# Redesigning a minibinder for a bacterial ACT domain-containing protein

The binder covers two strands of a bacterial ACT domain-containing protein, along with part of a nearby helix. This surface offers backbone groups for hydrogen bonding, set among aromatic, aliphatic and polar side chains.

Target sequence: MSTKARRIQTLDITLPAEMGALARIYSGFHEAGVNVTASWGYEMSPSQAQAHFYVQDVEKARKTLTTMGMKPKLNDAVWFEGDNKSGAYAEMLNKVAKAGVNISATDAFAIGDRFASVLFVAEAKDFAPLCKALNI

Starting binder, 79 residues: MKVPVSLKYDDKTKILTVTAEYTDADGNSRRVTGNVPANNGDAKVISSEVEDLSDDITKVTVTFELDGETATFTAVVRH

Predicted structure:
């Protein structure tokens, strides 16, 4: 039984807040052979959404997005995964909150006896404090 | 009123998309989406919940079944 936090990079894109925008990106990734570990979408305004992609091959994914006319940015995030039975996600969030780290969002999928989650910081300067709070 | 939840599976890409639409503390309609790989995509919503943790932080929890297992999608978003 173990939990692991690690530093990851996501490819971040601003999109129109329109139906099908993410699906088109996934289709492009599928056609290019880009393996997506996870992705997330947030509506930022009535007209704009942010999407974050955690992928295995960052350079292939970046090239695919650029070919589609997009301007992806690399950003730092933390990936935290583990055994769903221990309350580890809640415990990790408590550590981050007690350290006063400025998080813009966190998401988790728990499926069966495993969970995986991501933590996004509000600004680039918040990433080092996040890593320090999690000893990574 | 319950939070509208969509579970959509693309058999070609093997990606399950979970989308929750909620109202934030200011009354604005918002949408959060999570995407995760799934082998078969046999999924159905069990329950959903929205909780305002503060005037600018919302927690969304979706409980669903996925390929015979109980699953949750949790999002905590600052607005």
């Amino acid at each position: 039984m173990s939990t692991k936090a690690r530093r990851i990079q996501t490819l971040d894109i601003t999109l129109p807040a329109e139906m099908g925008a993410l699906a088109r990106i996934y289709s492009g990734f599928h056609e290019a052979g880009v393996n997506v570990t996870a992705s997330w979408g947030y509506e930022m305004s009535p007209s704009q959404a942010q999407a974050h992609f955690y992928v295995q091959d960052v350079e292939k994914a970046r090239k695919t997005l650029t070919t589609m006319g997009m301007k992806p940015k690399l950003n730092d995030a933390v990936w935290f995964e583990g055994d769903n039975k221990s309350g580890a996600y809640a415990e990790m969030l408590n550590k981050v909150a007690k350290a006063g780290v400025n998080i813009s969002a966190t998401d988790a999928f728990a499926i069966g006896d495993r969970f995986a989650s991501v933590l996004f910081v509000a600004e680039a300067k918040d990433f080092a404090p996040l890593c320090k709070a999690l000893n990574i | 009123m319950k939070v509208p939840v969509s579970l959509k599976y693309d058999d070609k890409t093997k990606i399950l998309t979970v989308t929750a639409e909620y109202t934030d503390a200011d009354g604005n309609s918002r949408r959060v989406t999570g995407n995760v790989p799934a082998n078969n995509g046999d999924a159905k919503v069990i329950s959903s919940e929205v909780e305002d943790l503060s005037d600018d932080i919302t927690k969304v929890t979706v409980t669903f079944e996925l390929d015979g297992e109980t699953a949750t999608f949790t999002a905590v978003v600052r607005h």

Binder strand 3 pairs with the target at S39, G41 and E43, while binder strand 6 runs along target S104 to G112. Binder V18, V36, F64 and F73 gather around target F109, and the binder also touches Y26 and H30 on the target's helix.

All structures and binding changes here are computed from modelled interfaces, not measured. Every replacement is made in the binder, and each trial is compared with the current lead, the best design so far.

## Trial 1: A75S

In your opinion, does A75S push predicted affinity up or down?

Prediction: Up.

On strand 6, alanine only grazes target T106 and D107. Serine adds a hydroxyl that hydrogen bonds to D107, plausibly giving this acidic residue a polar partner at little cost in space. Although binder E69 stops resting against target G112, A75S is carried forward.

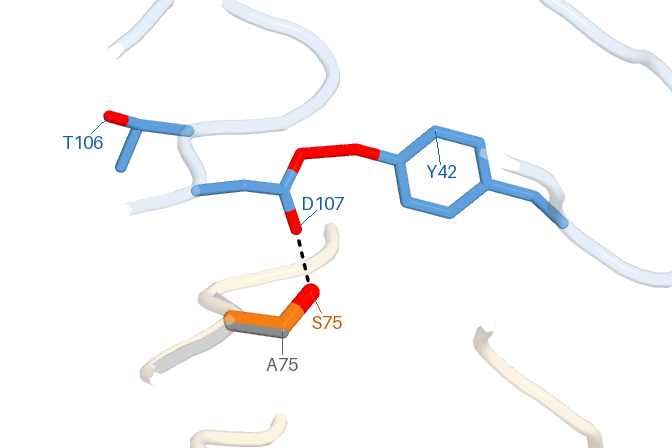
A75S beside target Y42, T106 and D107, with the old side chain in gray, the new in orange and target residues in blue. In every panel, a dashed line is a polar contact in that particular model; the discussion ignores those that don't recur across predictions.

## Trial 2: N35R and F64L

Do N35R and F64L undermine what the current lead is predicted to do well?

Prediction: Yes, they undermine it severely.

N35 on strand 3 makes backbone and side-chain hydrogen bonds with target S39 and touches Y26. The longer arginine keeps only the Y26 contact. On strand 5, F64 meets target F109, whereas leucine finds no steady partner. Either loss could explain the decline, and neither replacement is kept.

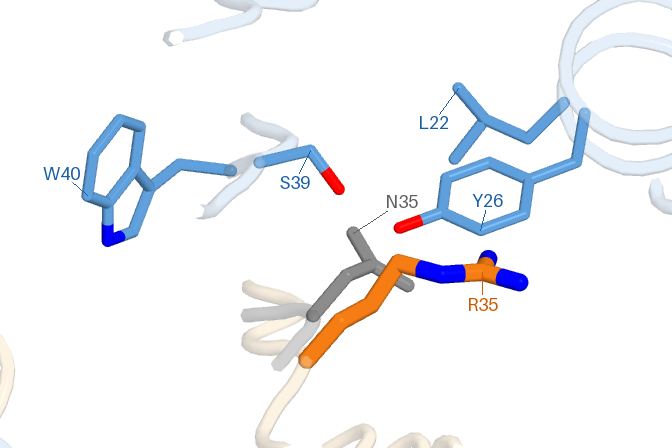
N35R with target L22, Y26, S39 and W40.

## Trial 3: K8R and V18M

In which direction do K8R and V18M shift expected affinity?

Prediction: Downward; affinity likely drops.

K8 on strand 1 has no lasting target contact, and arginine only brushes target M19. On strand 2, methionine touches target F109 as valine does. Binder F73 gains contact with target D107, while binder E69 loses its hydrogen bond to the backbone of target G112. These shifts offer no clear explanation. The current lead stays.

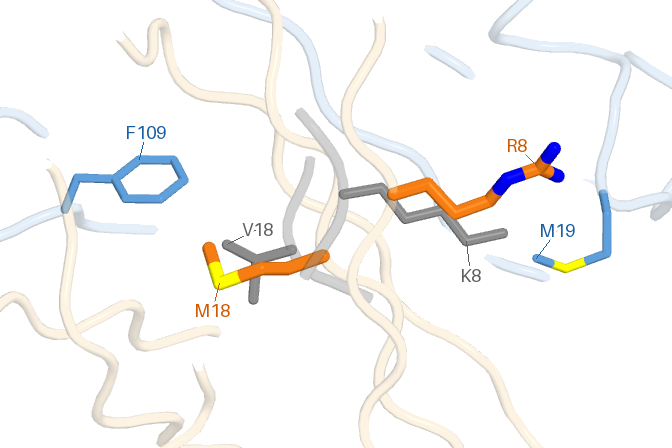
V18M and K8R with target M19 and F109.

## Trial 4: S29R and F73V

Compared with the current lead, does the S29R and F73V version have improved modelled binding?

Prediction: No, binding declines sharply.

On strand 3, arginine turns a glancing contact with target E43 into a salt bridge. On strand 6, valine still reaches target F109, but binder V18 and F64 no longer do, and binder N35 fits less closely against target S39. Removing the ring may loosen the cluster around F109 by more than a salt bridge can repay. Both replacements are dropped.

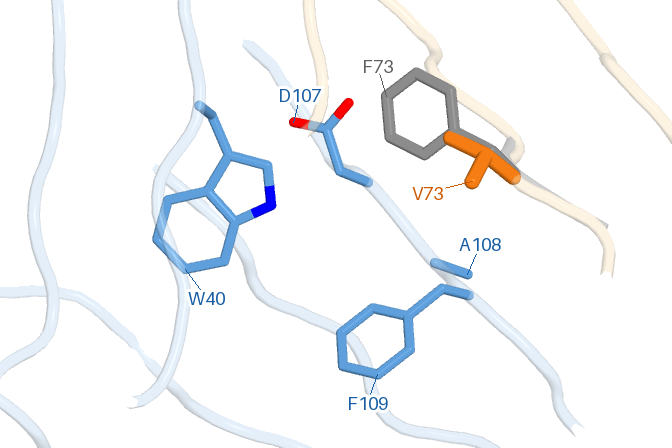
F73V with target W40, D107, A108 and F109.

## Trial 5: D26K and V77K

If we swap in D26K and V77K, is the binder expected to hold the target differently?

Prediction: Yes, it holds on better.

Loop position 26 makes no steady contact with either side chain. On strand 6, V77 touches target Y42, and lysine extends that contact to A105, probably through its long hydrocarbon stem. Binder F73 also gains contact with target D107. The pair adds positive charge too, so reach may not be the whole explanation. Both join the current lead.

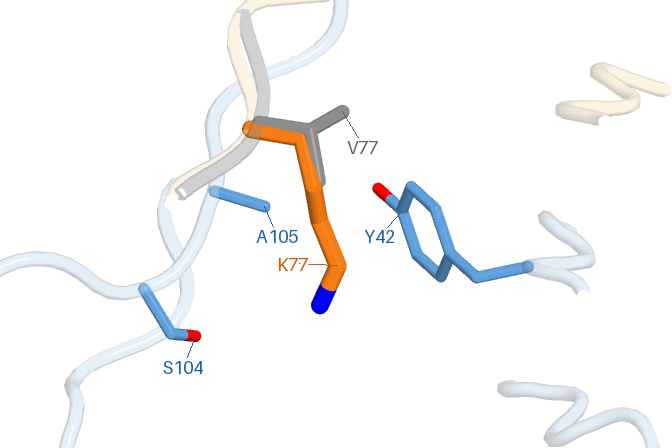
V77K with target Y42, S104 and A105.

## Trial 6: I15F, V76A and R78F

Do you estimate that I15F, V76A and R78F improve, impair or maintain binding?

Prediction: They likely impair it greatly.

On strand 2, F15 keeps isoleucine's contact with target Y26 and adds target V36. On strand 6, A76 retains the backbone bond to target T106 but loses valine's packing there. F78 spreads over target I103, S104 and A105, yet cannot supply arginine's hydrogen bond to the I103 backbone. Binder L66 also leaves target I111. The added hydrophobic contact apparently fails to offset these losses, and none of the replacements is kept.

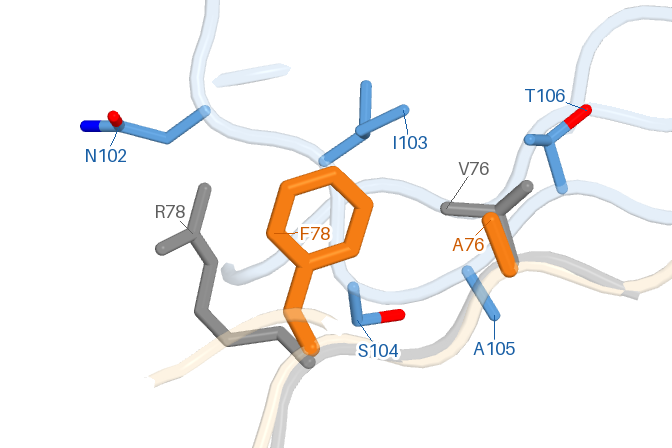
R78F and V76A with target N102, I103, S104, A105 and T106.

## Trial 7: F73M, K77S and R78Y

Would you say F73M, K77S and R78Y push predicted affinity up or down?

Prediction: Down, by a wide margin.

All three sit on strand 6. M73 keeps target F109 but loses D107, and the short S77 merely skims target Y42, S104 and A105. Y78, like phenylalanine, trades the hydrogen bond to target I103 for broader packing. Binder V18 and L66 lose target F109 and I111, respectively. Any of the three could contribute, and the current lead stands.

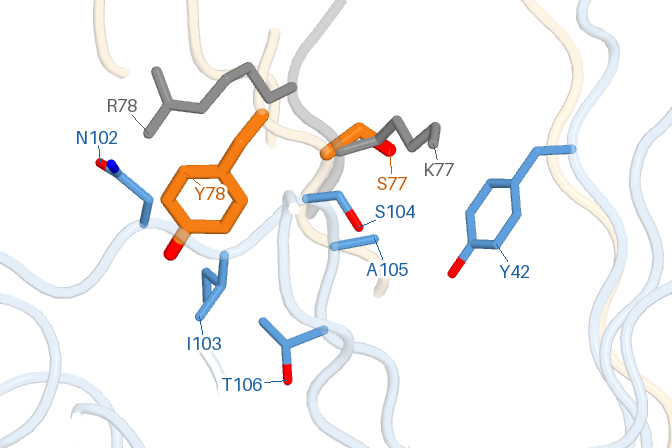
R78Y and K77S with target Y42 and N102 through T106.

## Trial 8: K12E

Does K12E undermine the current lead's predicted binding?

Prediction: No, it keeps pace.

Lysine and glutamate both lean against target H30 from this binder loop. Reversing the charge makes little difference, which suggests that the contact does not depend on charge. K12 stays.

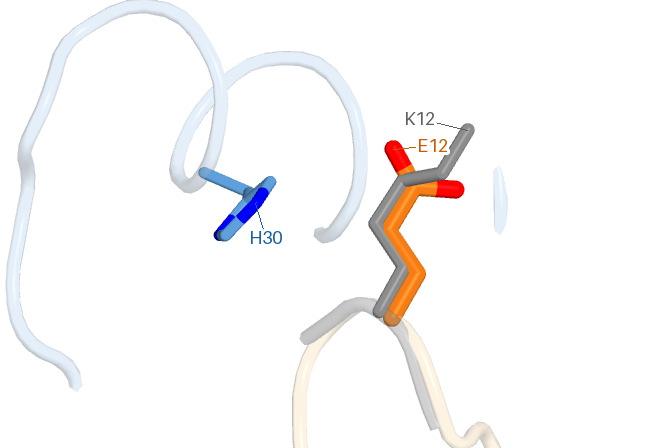
K12E with target H30.

## Trial 9: V36I, T70E and V76I

Which way do V36I, T70E and V76I shift expected affinity?

Prediction: Upward; affinity likely rises.

Binder I36 on strand 3 keeps valine's contact with target F109, and I76 on strand 6 keeps both packing and backbone bonding with target T106. The extra carbon in each may fill space more snugly. Also on strand 6, T70 only grazes the target in the current lead, whereas E70 bonds backbone to backbone with target G112, an interaction that does not use its charge. Binder K12 loosens from target H30. All three are carried forward, with their individual shares unknown.

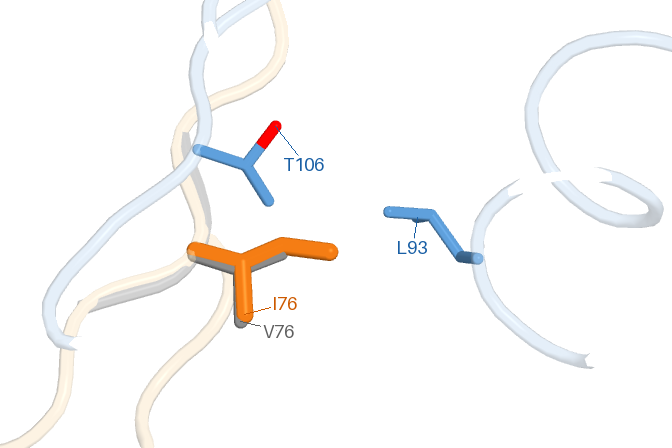
V76I with target L93 and T106.

## Trial 10: S6T, A38V and I57V

Does the S6T, A38V and I57V version improve on the current lead's modelled binding?

Prediction: No, binding is on a par.

These positions lie on strand 1, in a loop and on strand 5, and none touches the target steadily before or after, which probably explains the small effect. Binder K12 regains target H30, while binder E69 and K77 lose packing with target G112 and A105, respectively. The current lead is unchanged.

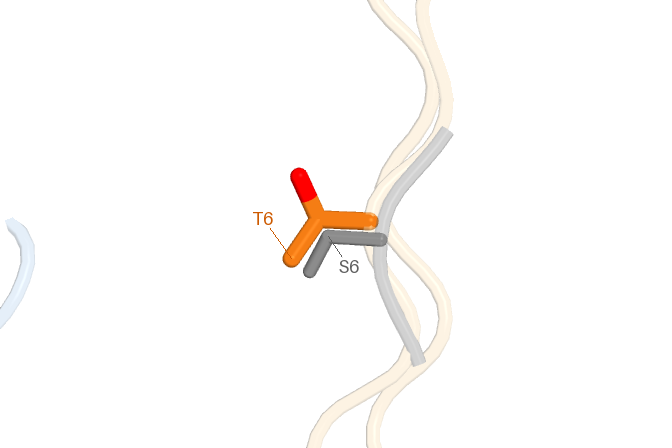
S6T, with no target residue close enough to be drawn.

## Trial 11: R31K and T61V

With R31K and T61V swapped in, does the binder's predicted hold change?

Prediction: Not really; it is much as before.

On strand 3, lysine preserves arginine's positive charge, its contact with target E43 and the backbone bond to that residue. Position 61 on strand 5 has no steady target partner either way. Neither replacement is adopted.

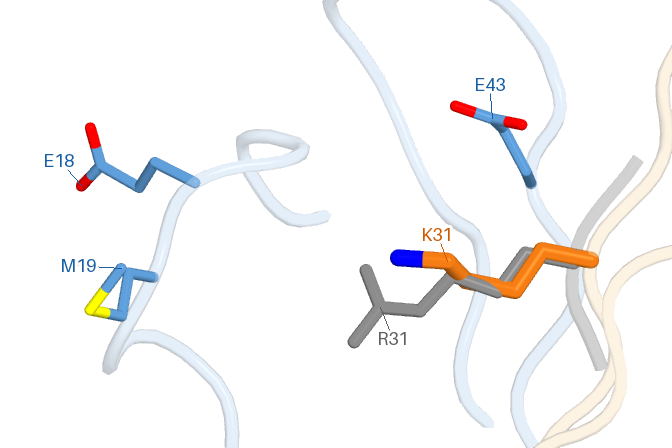
R31K with target E18, M19 and E43.

## Trial 12: F73T

Is F73T likely to improve, impair or maintain binding?

Prediction: It likely impairs it severely.

Threonine still touches target F109 but loses D107. The disturbance spreads: binder V18 leaves target F109, binder N35 loses a hydrogen bond to the target S39 backbone, and binder E69 leaves target G112. This lone replacement isolates position 73 and suggests that its ring supports the fit of both paired strands. F73 stays.

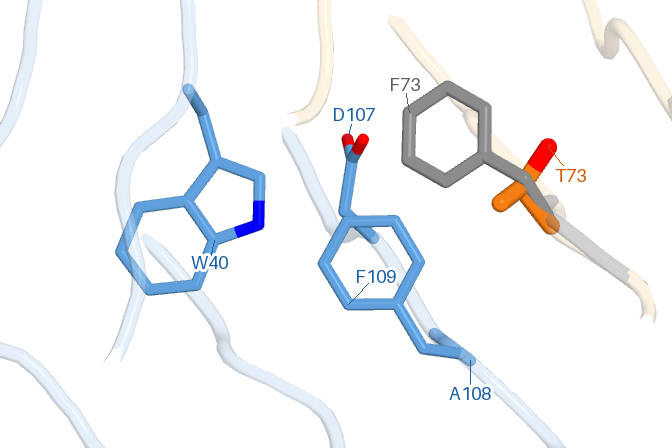
F73T with target W40, D107, A108 and F109.

## Trial 13: G34N, F64Q and F73L

What is your view: do G34N, F64Q and F73L send predicted affinity up or down?

Prediction: Far down.

On strand 3, glycine has only faint contacts, while N34 hydrogen bonds to target W40 and D107. However, polar Q64 scarcely reaches target F109, and L73 keeps F109 but loses D107. Binder V18, N35 and E69 suffer the same losses as with F73T. The new hydrogen bonds apparently cannot make up for removing both rings, and the variant is set aside.

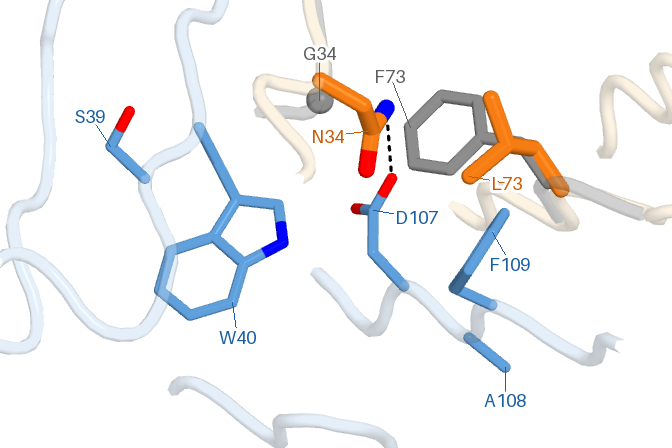
F73L and G34N with target S39, W40, D107, A108 and F109.

## Trial 14: K12E and T23E

Do K12E and T23E undercut the current lead's modelled binding?

Prediction: No, they keep pace.

Position 12 only brushes target H30 with either residue, and position 23 on strand 2 has no steady contact before or after. Negative charge seems tolerated at these peripheral sites, but neither replacement is kept.

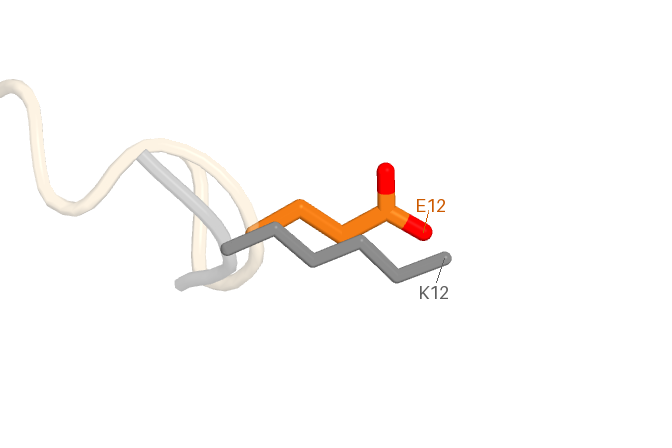
K12E, with no target residue near enough to appear.

## Trial 15: L66R, F73S and S75V

In which direction do L66R, F73S and S75V move expected affinity?

Prediction: Steeply downward.

R66 on strand 5 meets target I111 more fully than leucine does. S73 keeps target F109 but loses D107, and V75 touches D107 without the hydroxyl needed for serine's hydrogen bond. Binder V18 again leaves F109, and binder E69 and E70 lose their interactions with target G112. Losing F73 could suffice to explain the drop, so the cost of S75V is uncertain. The current lead stays.

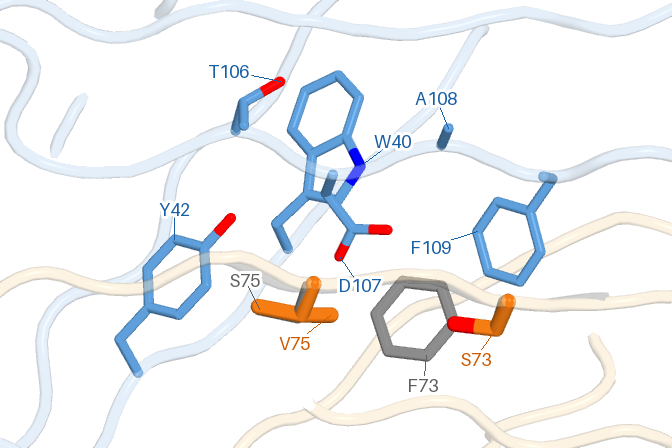
F73S and S75V with target W40, Y42 and T106 through F109.

## Trial 16: K12E and R31K

Is modelled binding better with K12E and R31K than in the current lead?

Prediction: No, it is about level.

E12 sits somewhat closer against target H30 than lysine does, and K31 reproduces arginine's interactions with target E43. The added contact brings no evident benefit, and the pair is not adopted.

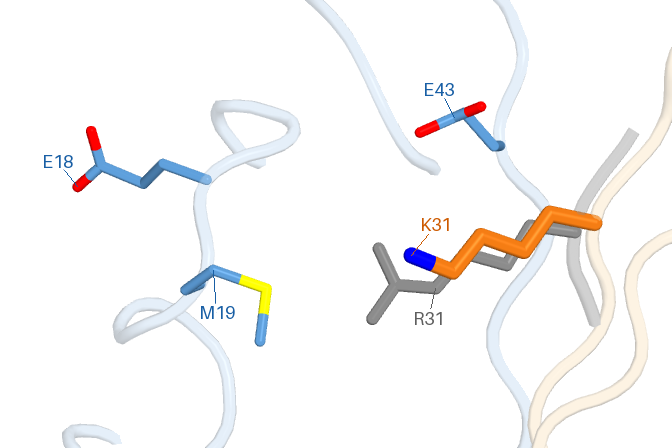
R31K beside target E18, M19 and E43.

## Trial 17: R31K

If we swap in R31K alone, is the binder predicted to hold on any differently?

Prediction: Not really; about the same.

The contact and backbone bond with target E43 both persist. Either long, basic side chain appears to serve here, and R31 stays.

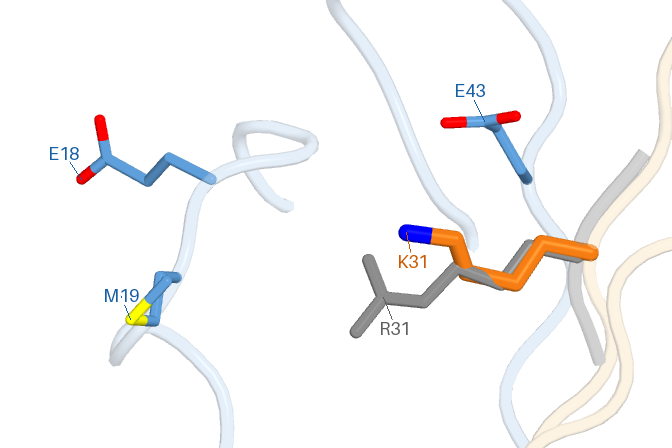
R31K shown with target E18, M19 and E43.

## What this target wants from a binder

The best design comes from trial 9 and carries D26K, V36I, T70E, A75S, V76I and V77K. Its modelled interface is confident, and its predicted binding is far better than that of the starting binder.

Final binder: MKVPVSLKYDDKTKILTVTAEYTDAKGNSRRVTGNIPANNGDAKVISSEVEDLSDDITKVTVTFELDGEEATFTSIKRH

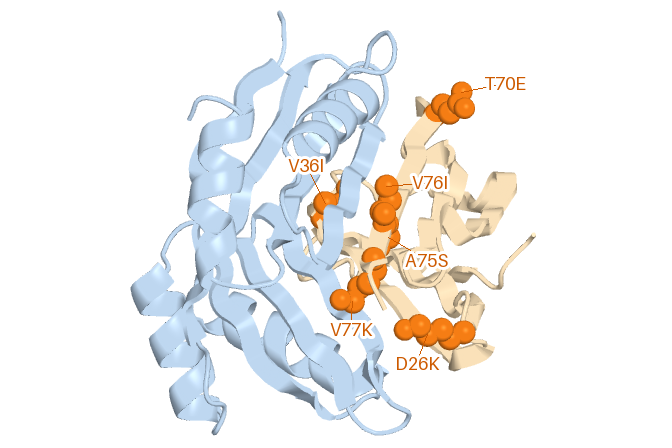
The final complex, with the target in pale blue, the binder in pale orange and side chains that differ from the start as orange spheres.

The predictions favor keeping binder strands 3 and 6 paired with the target, with a hydrophobic cluster around target F109. Binder F73 has the strongest support: every variant lacking it fares far worse in the models. Binder V18, I36 and F64 complete the cluster.

Along binder strand 6, the predictions favor a small hydroxyl side chain at 75 for target D107. With less certainty, because these replacements come in groups, they favor a branched hydrophobic residue at 76 for target T106 and a long side chain at 77 for target Y42 and A105. Similarly indirect evidence supports keeping the hydrogen bonds of binder N35 to target S39 and of binder R78 to the target I103 backbone.

Binder position 12 accepts lysine or glutamate, and position 31 accepts arginine or lysine. The predictions argue against removing the rings at 73 and probably 64, and caution against shortening 76 or 77 or placing an aromatic residue at 78. A new salt bridge or hydrogen bond elsewhere does not rescue any modelled design that gives up F73.